# Fitting a nanobody to the loops of hydroxymyristoyl-ACP dehydratase

A phenylalanine set between a histidine and a proline is the landmark of this site on hydroxymyristoyl-ACP dehydratase from the PVC group of bacteria. The site comprises that loop, a few helical residues and a second loop carrying a methionine. Structures and binding outcomes here are all predicted by computer, and none is measured in an assay.

Target sequence: MHIRTEIKQHMRSLDRAGGSPSADFVFPGAFTGFSGHFPGQPVLPGVCFIEAAVALLEAWHGREATVRQVSNAKFSRMVLPDQPVALRCVKFTNDDHGGRAAIVCEHDGAKAAEFVLDYDLVRDVKS

Starting nanobody: QVQLQESGGGLVQAGGSLRLSCAASGTVYELPGMGWYRQAPGKERELVAGITVDGTTNYADSVKSRFTISRDNAKNTVYLQMNSLKPEDTAVYYCAAMTWFTARVSYWGQGTQVTVSS

Folding the sequences together gives this model.
């Protein structure tokens, strides 16, 4: 299973009605992203925060996305299995071809990660 | 690129004590986890003790209550106090560090020999 497909299974509370993407994620201990984890304490890897943000953008647009660039990435708080993490897009510009999204990831009321994604949307072959 | 520098190994009699130190350089960020592994001849490398940036510790059962891990986050330095040493603690001890991106051990020190004589 592709890890982004697995990550989408753990997305909760997707907000498509607002102008900015947001969702919550809760990853169980069996989540593939915890494989090879720090011994005795699985921790959500920084790469999984990024993949979750792409999953959020794909769900919000209803289209596949390709990341062009990740910038300004900072990771500051560990997220453990079964702990909710909220992904919120705090600055968002987009069109039919892609966008730029500033993502903040929060756990327990505090920032756990932040980064900026520049991405392209996969064209609809019927258009 | 992160570099790990171990010190404090050596020869000690059974029942004695040693204190290992490991300093990380080449990064301006606090590392999310640091720890110690060991490898005796002919055996697989095994976890001894780990500590996270928030102070959570984990120990192998064989060293619990005898070894204490601590860290100085400002210096990105981890310490292992080893008390009541036994001949079976004889091994090369490796400093290890986790990165935020992978959340797994990504850097290893070159190792320091600990030899416990009976």
């Amino acid at each position: 299973m592709h890890i982004r497909t697995e990550i989408k299974q753990h997305m909760r509370s997707l907000d498509r009605a607002g102008g900015s993407p947001s969702a919550d994620f809760v990853f169980p201990g069996a989540f593939t992203g915890f494989s090879g984890h720090f011994p005795g304490q699985p921790v959500l890897p920084g790469v999984c925060f990024i993949e979750a943000a792409v999953a959020l953008l794909e769900a919000w647009h209803g289209r596949e996305a390709t990341v062009r660039q990740v910038s300004n990435a900072k990771f500051s708080r560990m997220v453990l299995p079964d702990q909710p993490v909220a992904l919120r897009c705090v600055k968002f510009t987009n069109d039919d071809h892609g966008g730029r999204a500033a993502i903040v990831c929060e756990h327990d009321g505090a920032k756990a990660a932040e980064f900026v994604l520049d991405y392209d949307l996969v064209r609809d072959v019927k258009s | 690129q992160v570099q790990l520098q171990e010190s404090g190994g050596g020869l000690v009699q059974a029942g004695g004590s040693l204190r290992l130190s490991c300093a990380a350089s080449g990064t301006v960020y606090e590392l999310p986890g640091m720890g110690w592994y060991r490898q005796a001849p002919g055996k697989e490398r095994e976890l001894v003790a780990g500590i996270t940036v928030d102070g959570t510790t984990n120990y192998a059962d064989s060293v619990k209550s005898r070894f204490t891990i601590s860290r100085d986050n400002a210096k990105n330095t981890v310490y292992l106090q080893m008390n009541s040493l036994k001949p079976e603690d004889t091994a090369v001890y490796y400093c290890a560090a986790m990165t935020w991106f992978t959340a797994r051990v990504s850097y290893w020190g070159q190792g320091t020999q600990v030899t416990v004589s009976s």

At the start, the binder's CDR3 makes most of the contacts, touching target residues that include Phe38, Gly46, Val47 and the stretch from Phe75 to Met78. CDR2 reaches the target's Pro39 and Met78. Every swap is made in the binder, on the best design so far, and judged against it.

## CDR3 at the helix, CDR1 between the loops

Phe101Leu, in CDR3, leaves predicted affinity about the same and is not kept. Both residues hydrogen-bond through their backbone to the backbone of target Gly46 and Val47, and both rest against Val47. Leucine also touches the target's Gly46 and Phe75, so an aromatic ring seems unnecessary here.

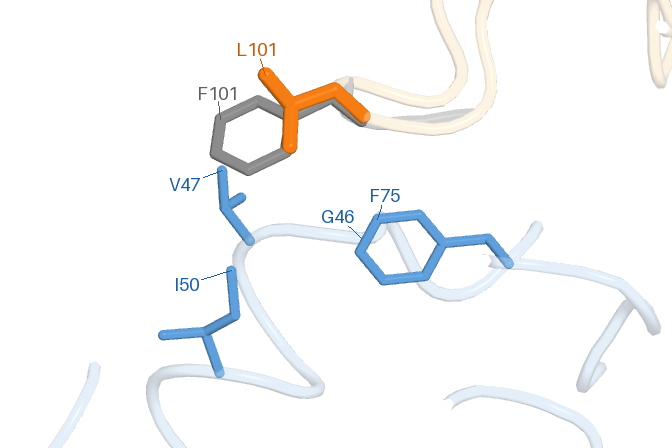
Phe101Leu, with the old side chain in gray, the new one in orange, and target Gly46, Val47, Ile50 and Phe75 in blue. Here and below, any dashes link polar atoms that lie close in one sampled model; the text goes by what most predictions agree on, which may be fewer bonds.

Pro32Leu, in CDR1, gives a large predicted gain and becomes the best design so far. Proline has no consistent contact with the target, whereas leucine reaches its Val43 and Met78. The longer side chain probably covers a nonpolar patch shared by the two loops.

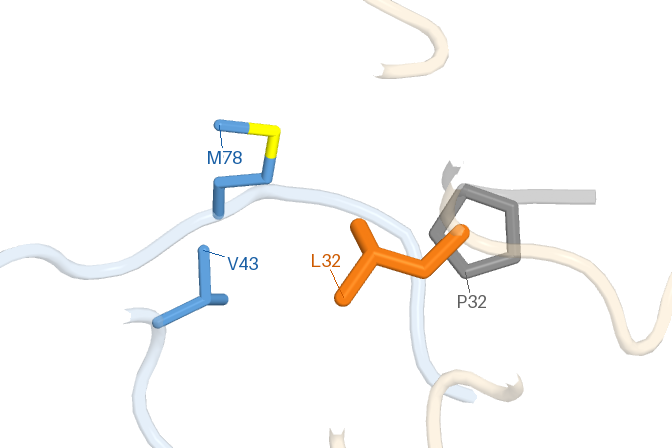
Pro32Leu beside target Val43 and Met78.

Leu32Pro together with Met98Gly, in CDR3, is strongly disfavored by the calculation. Beforehand, leucine lies against target Val43 and Met78, and methionine against target Phe38. Afterward, the binder cannot be placed reliably. Proline at 32 is already much poorer by itself, so the cost of glycine is unknown. Neither swap is kept.

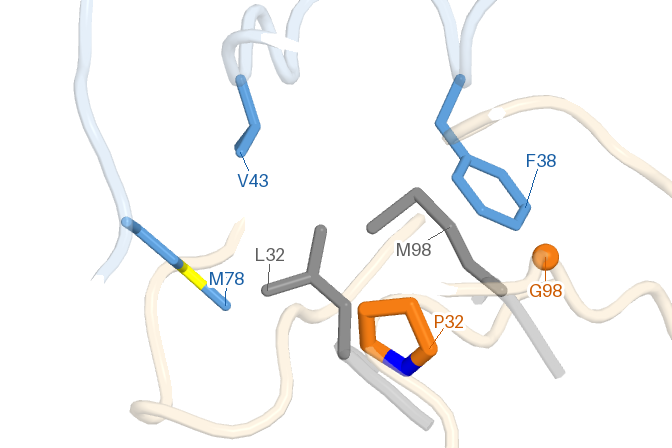
Leu32Pro and Met98Gly with target Phe38, Val43 and Met78.

## Along the target's Met78 loop

Asp54Trp, in CDR2, is expected to reduce affinity sharply and is dropped. Aspartate touches target Met78, while the tryptophan design has no dependable binding geometry. The large ring may simply not fit, though there are no new contacts to confirm that.

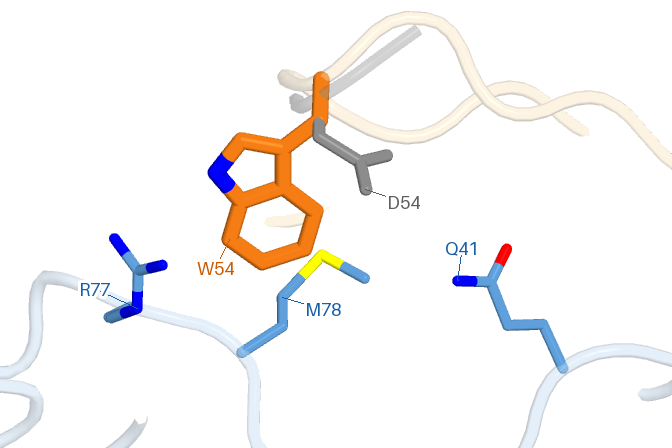
Asp54Trp laid onto the earlier design's pose, with target Gln41, Arg77 and Met78.

Trp100Thr, in CDR3, brings a large predicted loss. Tryptophan spreads across target Phe75, Ser76, Arg77 and Met78 while its backbone hydrogen-bonds to that of target Gly46. With threonine, no convincing complex emerges, presumably because a short, branched side chain cannot cover the same surface.

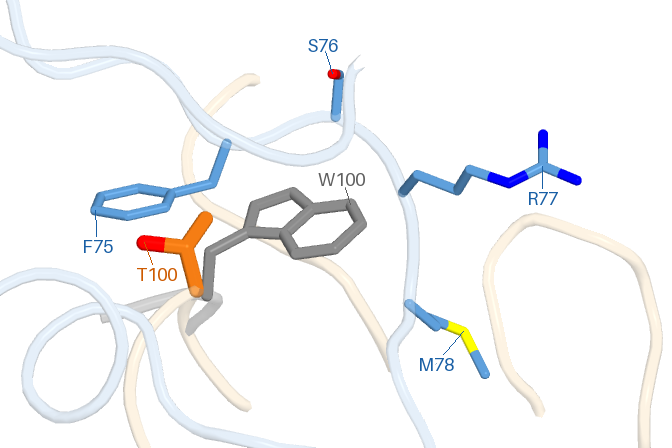
Trp100Thr laid onto the earlier design's pose, with target Phe75 through Met78.

Trp100Gln is also heavily disfavored by the calculation. Glutamine is longer than threonine, yet the binder's position is again uncertain. This suggests that the target's Met78 loop needs the broad, flat face of the indole ring, and the binder keeps Trp100.

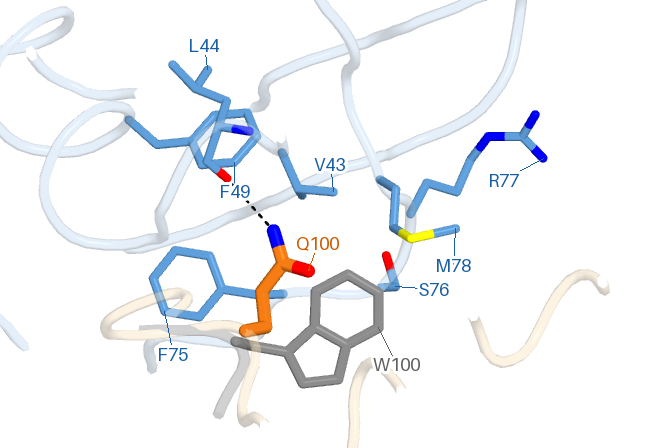
Trp100Gln among target Val43, Leu44, Phe49 and Phe75 through Met78.

## Around the target's Phe38 loop

With Met98Lys, affinity is expected to fall steeply, so methionine stays. Its contact with target Phe38 gives way to a complex too uncertain to interpret. Lysine is similarly long and flexible, which points to the cost of burying a charge beside the ring as a likely cause.

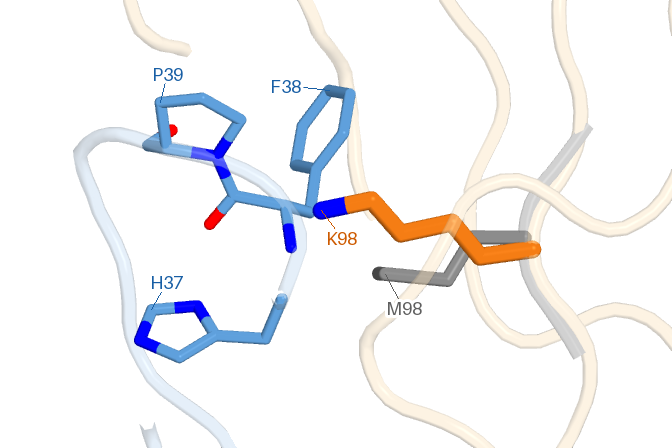
Met98Lys laid onto the earlier design's pose, with target His37, Phe38 and Pro39.

Ala103His, in CDR3, is a predicted loss and is set aside. Both residues touch target Pro45, but alanine's backbone hydrogen bond with target Phe38 is replaced by a bond from histidine to the backbone of target Gly33. Binder Met98 picks up target Pro39, while binder Arg104 loses target Gly36. The extra bulk appears to shift how CDR3 sits.

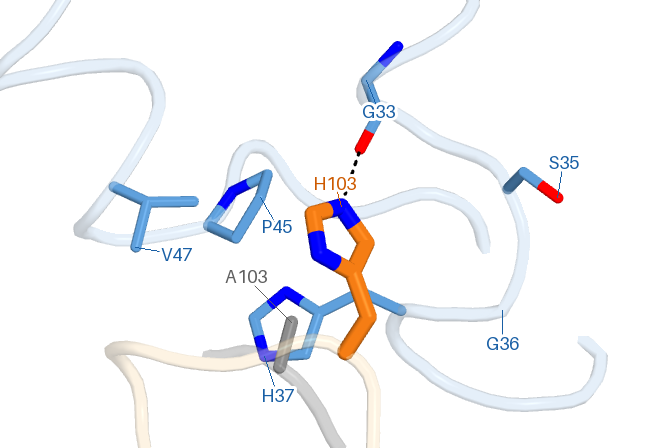
Ala103His, with the old binder laid onto the new pose, near target Gly33, Gly36, His37 and Pro45.

## CDR2 across both loops

Asn58Lys makes no appreciable difference to the calculation and is not carried forward. Asparagine hydrogen-bonds to the backbone of target Pro39, and lysine leans against that proline instead. The hydrogen bond therefore seems replaceable.

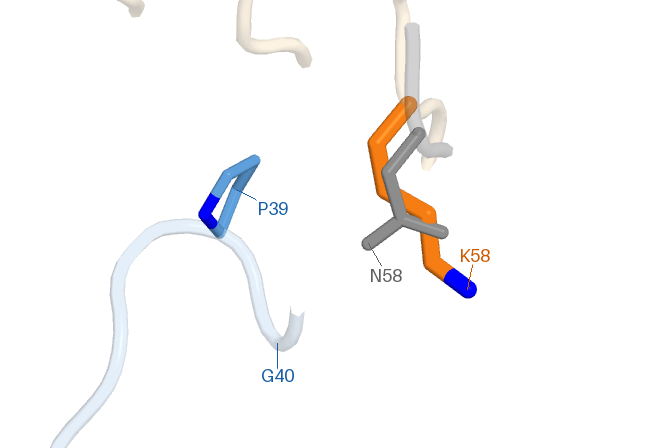
Asn58Lys next to target Pro39 and Gly40.

For Val53Ile, expected affinity is essentially unchanged, and valine stays. Valine makes no lasting contact, and isoleucine only grazes target Ser76 and Met78. Meanwhile, binder Phe101 loses a contact it has with target Phe75 in the best design so far.

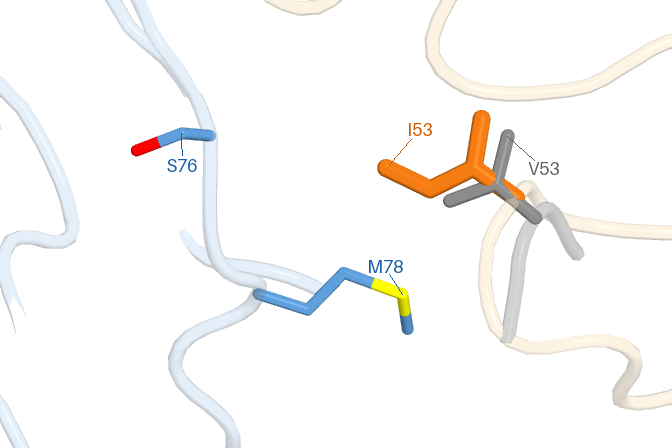
Val53Ile near target Ser76 and Met78.

Thr52Tyr is expected to enhance affinity and joins Leu32 in the best design so far. Threonine touches only target Met78. Tyrosine keeps that contact, extends to target Phe38, Gln41 and Val43, and hydrogen-bonds to the Gln41 backbone. Binder Met98 also gains target His37, and binder Val105 gains target Phe38. A ring with a polar tip plausibly suits this mix of nonpolar side chains and exposed backbone.

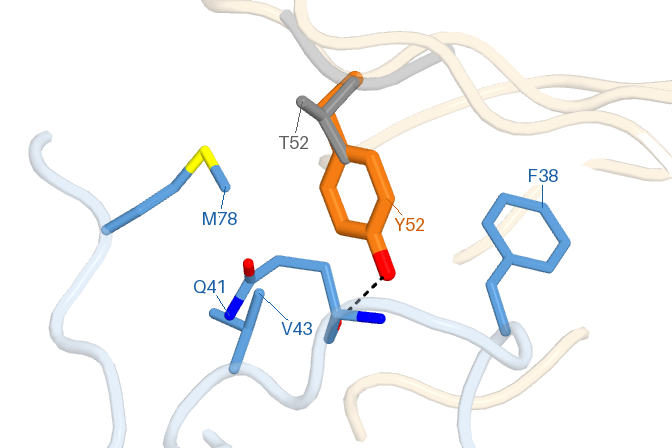
Thr52Tyr with target Phe38, Gln41, Val43 and Met78.

## The surface around target Val43 and Met78

Leu32Pro, made alone in the Tyr52 design, produces a large predicted loss and is discarded. Proline gives up target Val43 and merely brushes Met78. Binder Met98 loses target His37, and binder Phe101 trades target Ile50 for Gly46. Although binder Tyr52 touches the same patch as leucine, it apparently cannot stand in for it.

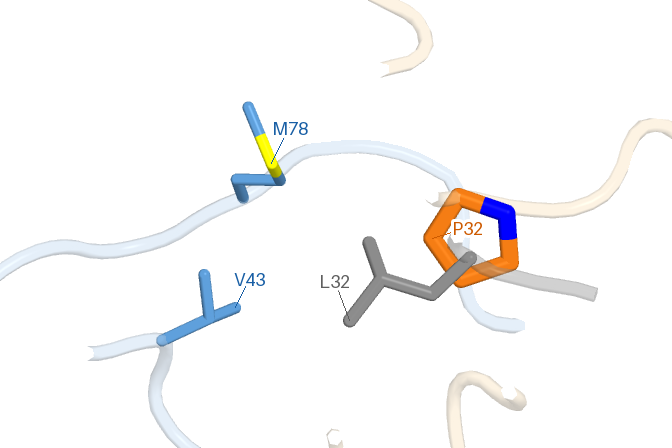
Leu32Pro beside target Val43 and Met78.

Trp100Gln, repeated with Tyr52 present, is again strongly disfavored by the calculation. Tryptophan lies along target Phe75 through Met78, whereas glutamine leaves no trustworthy model of the complex. The broader CDR2 contact does not seem to compensate, and tryptophan remains.

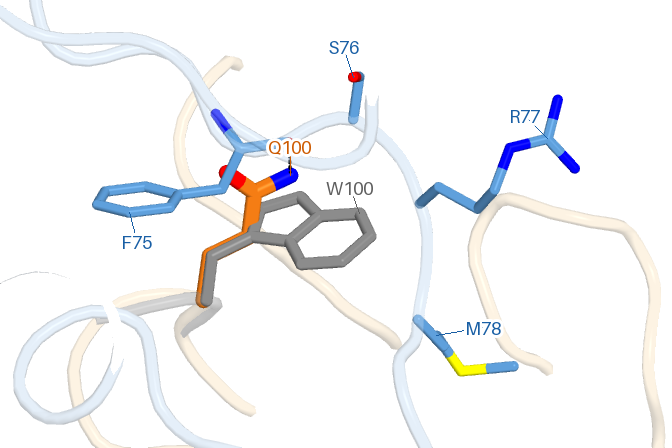
Trp100Gln with target Phe75, Ser76, Arg77 and Met78.

Asp54Ser is neutral in the prediction and is not adopted. Aspartate's contact with target Met78 fades to a light touch with serine. The negative charge thus looks dispensable, which fits the idea that the trouble with tryptophan here is its size.

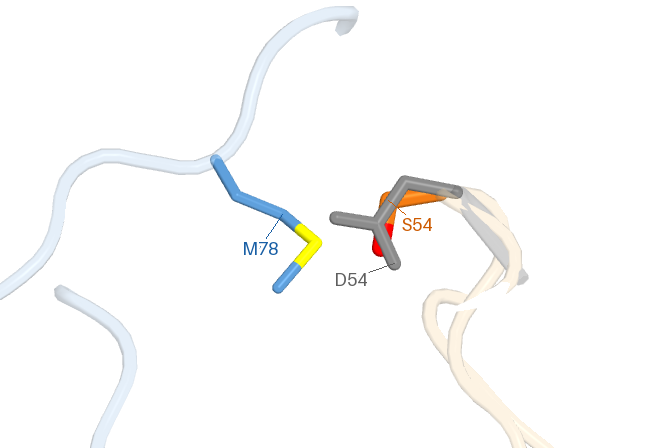
Asp54Ser next to target Met78.

Combining Leu32Arg with Asp54Glu is expected to reduce affinity greatly, and neither is kept. Both original residues touch target Met78, with leucine also on Val43, but the new design finds no well-defined placement. Arginine's charge on that nonpolar patch is a reasonable suspect, though neither swap is tested alone.

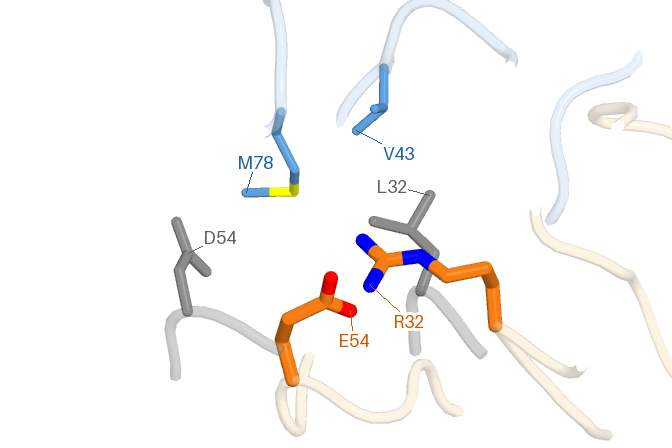
Leu32Arg and Asp54Glu with target Val43 and Met78.

## From the target's Phe38 loop to the helix

Ala103Glu with Val105Ile, both in CDR3, gives a large predicted loss and is dropped. Alanine sits against target Pro45, while glutamate only skims it and target Thr32, Gly33, Ser35, Gly36 and His37. Isoleucine keeps valine's contact with target Phe38.

Binder Thr56 and Phe101 gain contacts with target Gln41 and Gly46, respectively, but binder Arg104 loses both target Gly36 and its hydrogen bond to the Ser35 backbone. As with histidine, crowding at 103 is plausible, although the paired swaps cannot be separated.

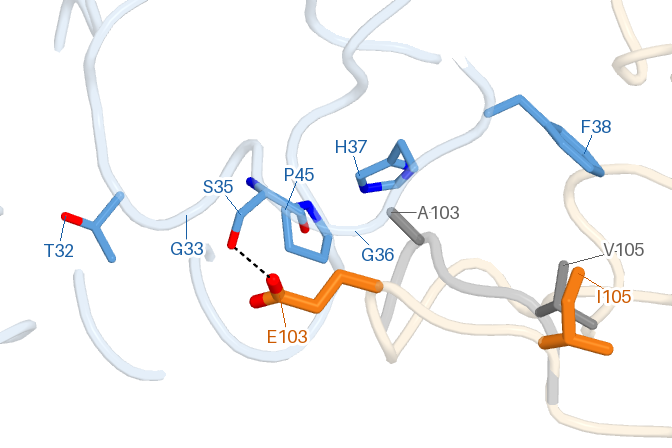
Ala103Glu and Val105Ile with target Thr32, Gly33, Ser35 through Phe38, and Pro45.

Asn58Phe with Phe101Leu is favored by the calculation, and both enter the best design so far. At 58, the hydrogen bond to target Pro39 gives way to a ring lying against target Phe38 and Pro39. At 101, leucine retains the backbone bonds and the contacts with target Val47 and Phe75, exchanging Ile50 for Gly46.

New hydrogen bonds link binder Tyr52 to the backbone of target Phe38, and the backbone of binder Thr57 to target Gln41. Binder Tyr37 and Val105 leave target Phe38, and binder Arg104 loses its bond to target Ser35. Phe101Leu is neutral in the starting design, which hints at a role for Phe58, but the background differs and the predicted gain belongs to the pair.

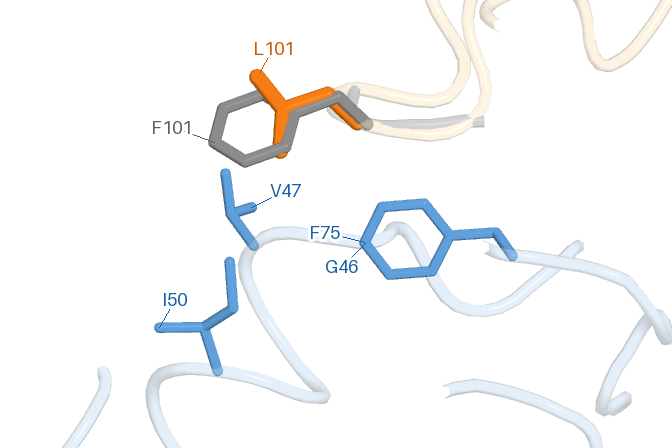
Phe101Leu with target Gly46, Val47, Ile50 and Phe75.

Tyr52Thr is a predicted loss, so tyrosine stays. Threonine retains only target Met78, giving up contact with Phe38, Gln41 and Val43 and the hydrogen bonds to that loop's backbone. Binder Phe58 slides from target Pro39 to Gly40 and Gln41, binder Thr57 loses its bond to Gln41, and framework Leu47 leaves target Phe38. Binder Ala103 regains its backbone bond with Phe38. Tyrosine may therefore help position its neighbors as well as make its own contacts.

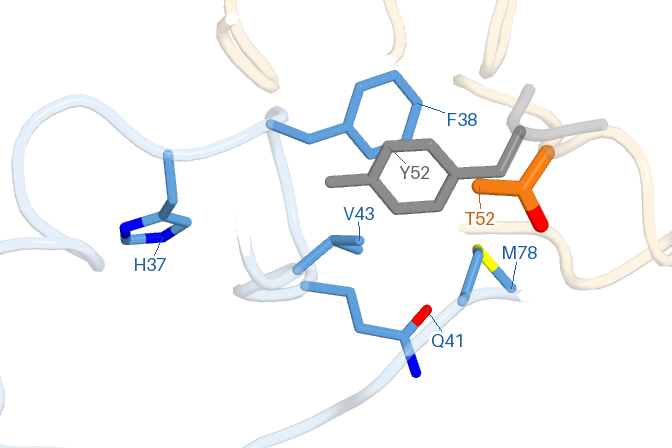
Tyr52Thr with target His37, Phe38, Gln41, Val43 and Met78.

## The whole interface

The best design overall carries Pro32Leu, Thr52Tyr, Asn58Phe and Phe101Leu. It shows a large predicted gain over the start, and its interface is modelled with confidence.

Final nanobody: QVQLQESGGGLVQAGGSLRLSCAASGTVYELLGMGWYRQAPGKERELVAGIYVDGTTFYADSVKSRFTISRDNAKNTVYLQMNSLKPEDTAVYYCAAMTWLTARVSYWGQGTQVTVSS

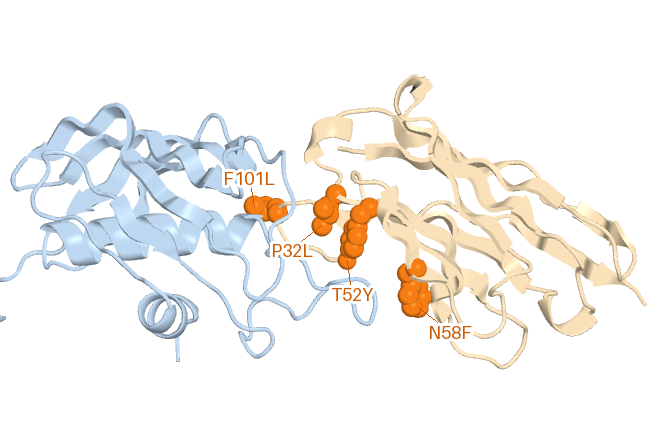
The final complex, with the target in pale blue, the binder in pale orange and the side chains that differ from the start as orange spheres.

The predictions favor a binder that covers the nonpolar surfaces of both target loops while hydrogen-bonding to exposed backbone. That means tryptophan at binder position 100 along target Phe75 through Met78, leucine at 32 over target Val43 and Met78, and tyrosine at 52 bridging the loops. Around target Phe38, they favor methionine at 98 and, at least alongside Leu101, phenylalanine at 58. A small alanine suits 103, and either leucine or phenylalanine at 101 supports the backbone bonds to the helix.

The calculation tolerates isoleucine at 53, serine at 54 and lysine at 58. It argues against proline at 32, smaller polar residues at 100, lysine at 98, tryptophan at 54 and histidine at 103. Charges at 32 and 103 also look risky, though that evidence comes only from paired swaps.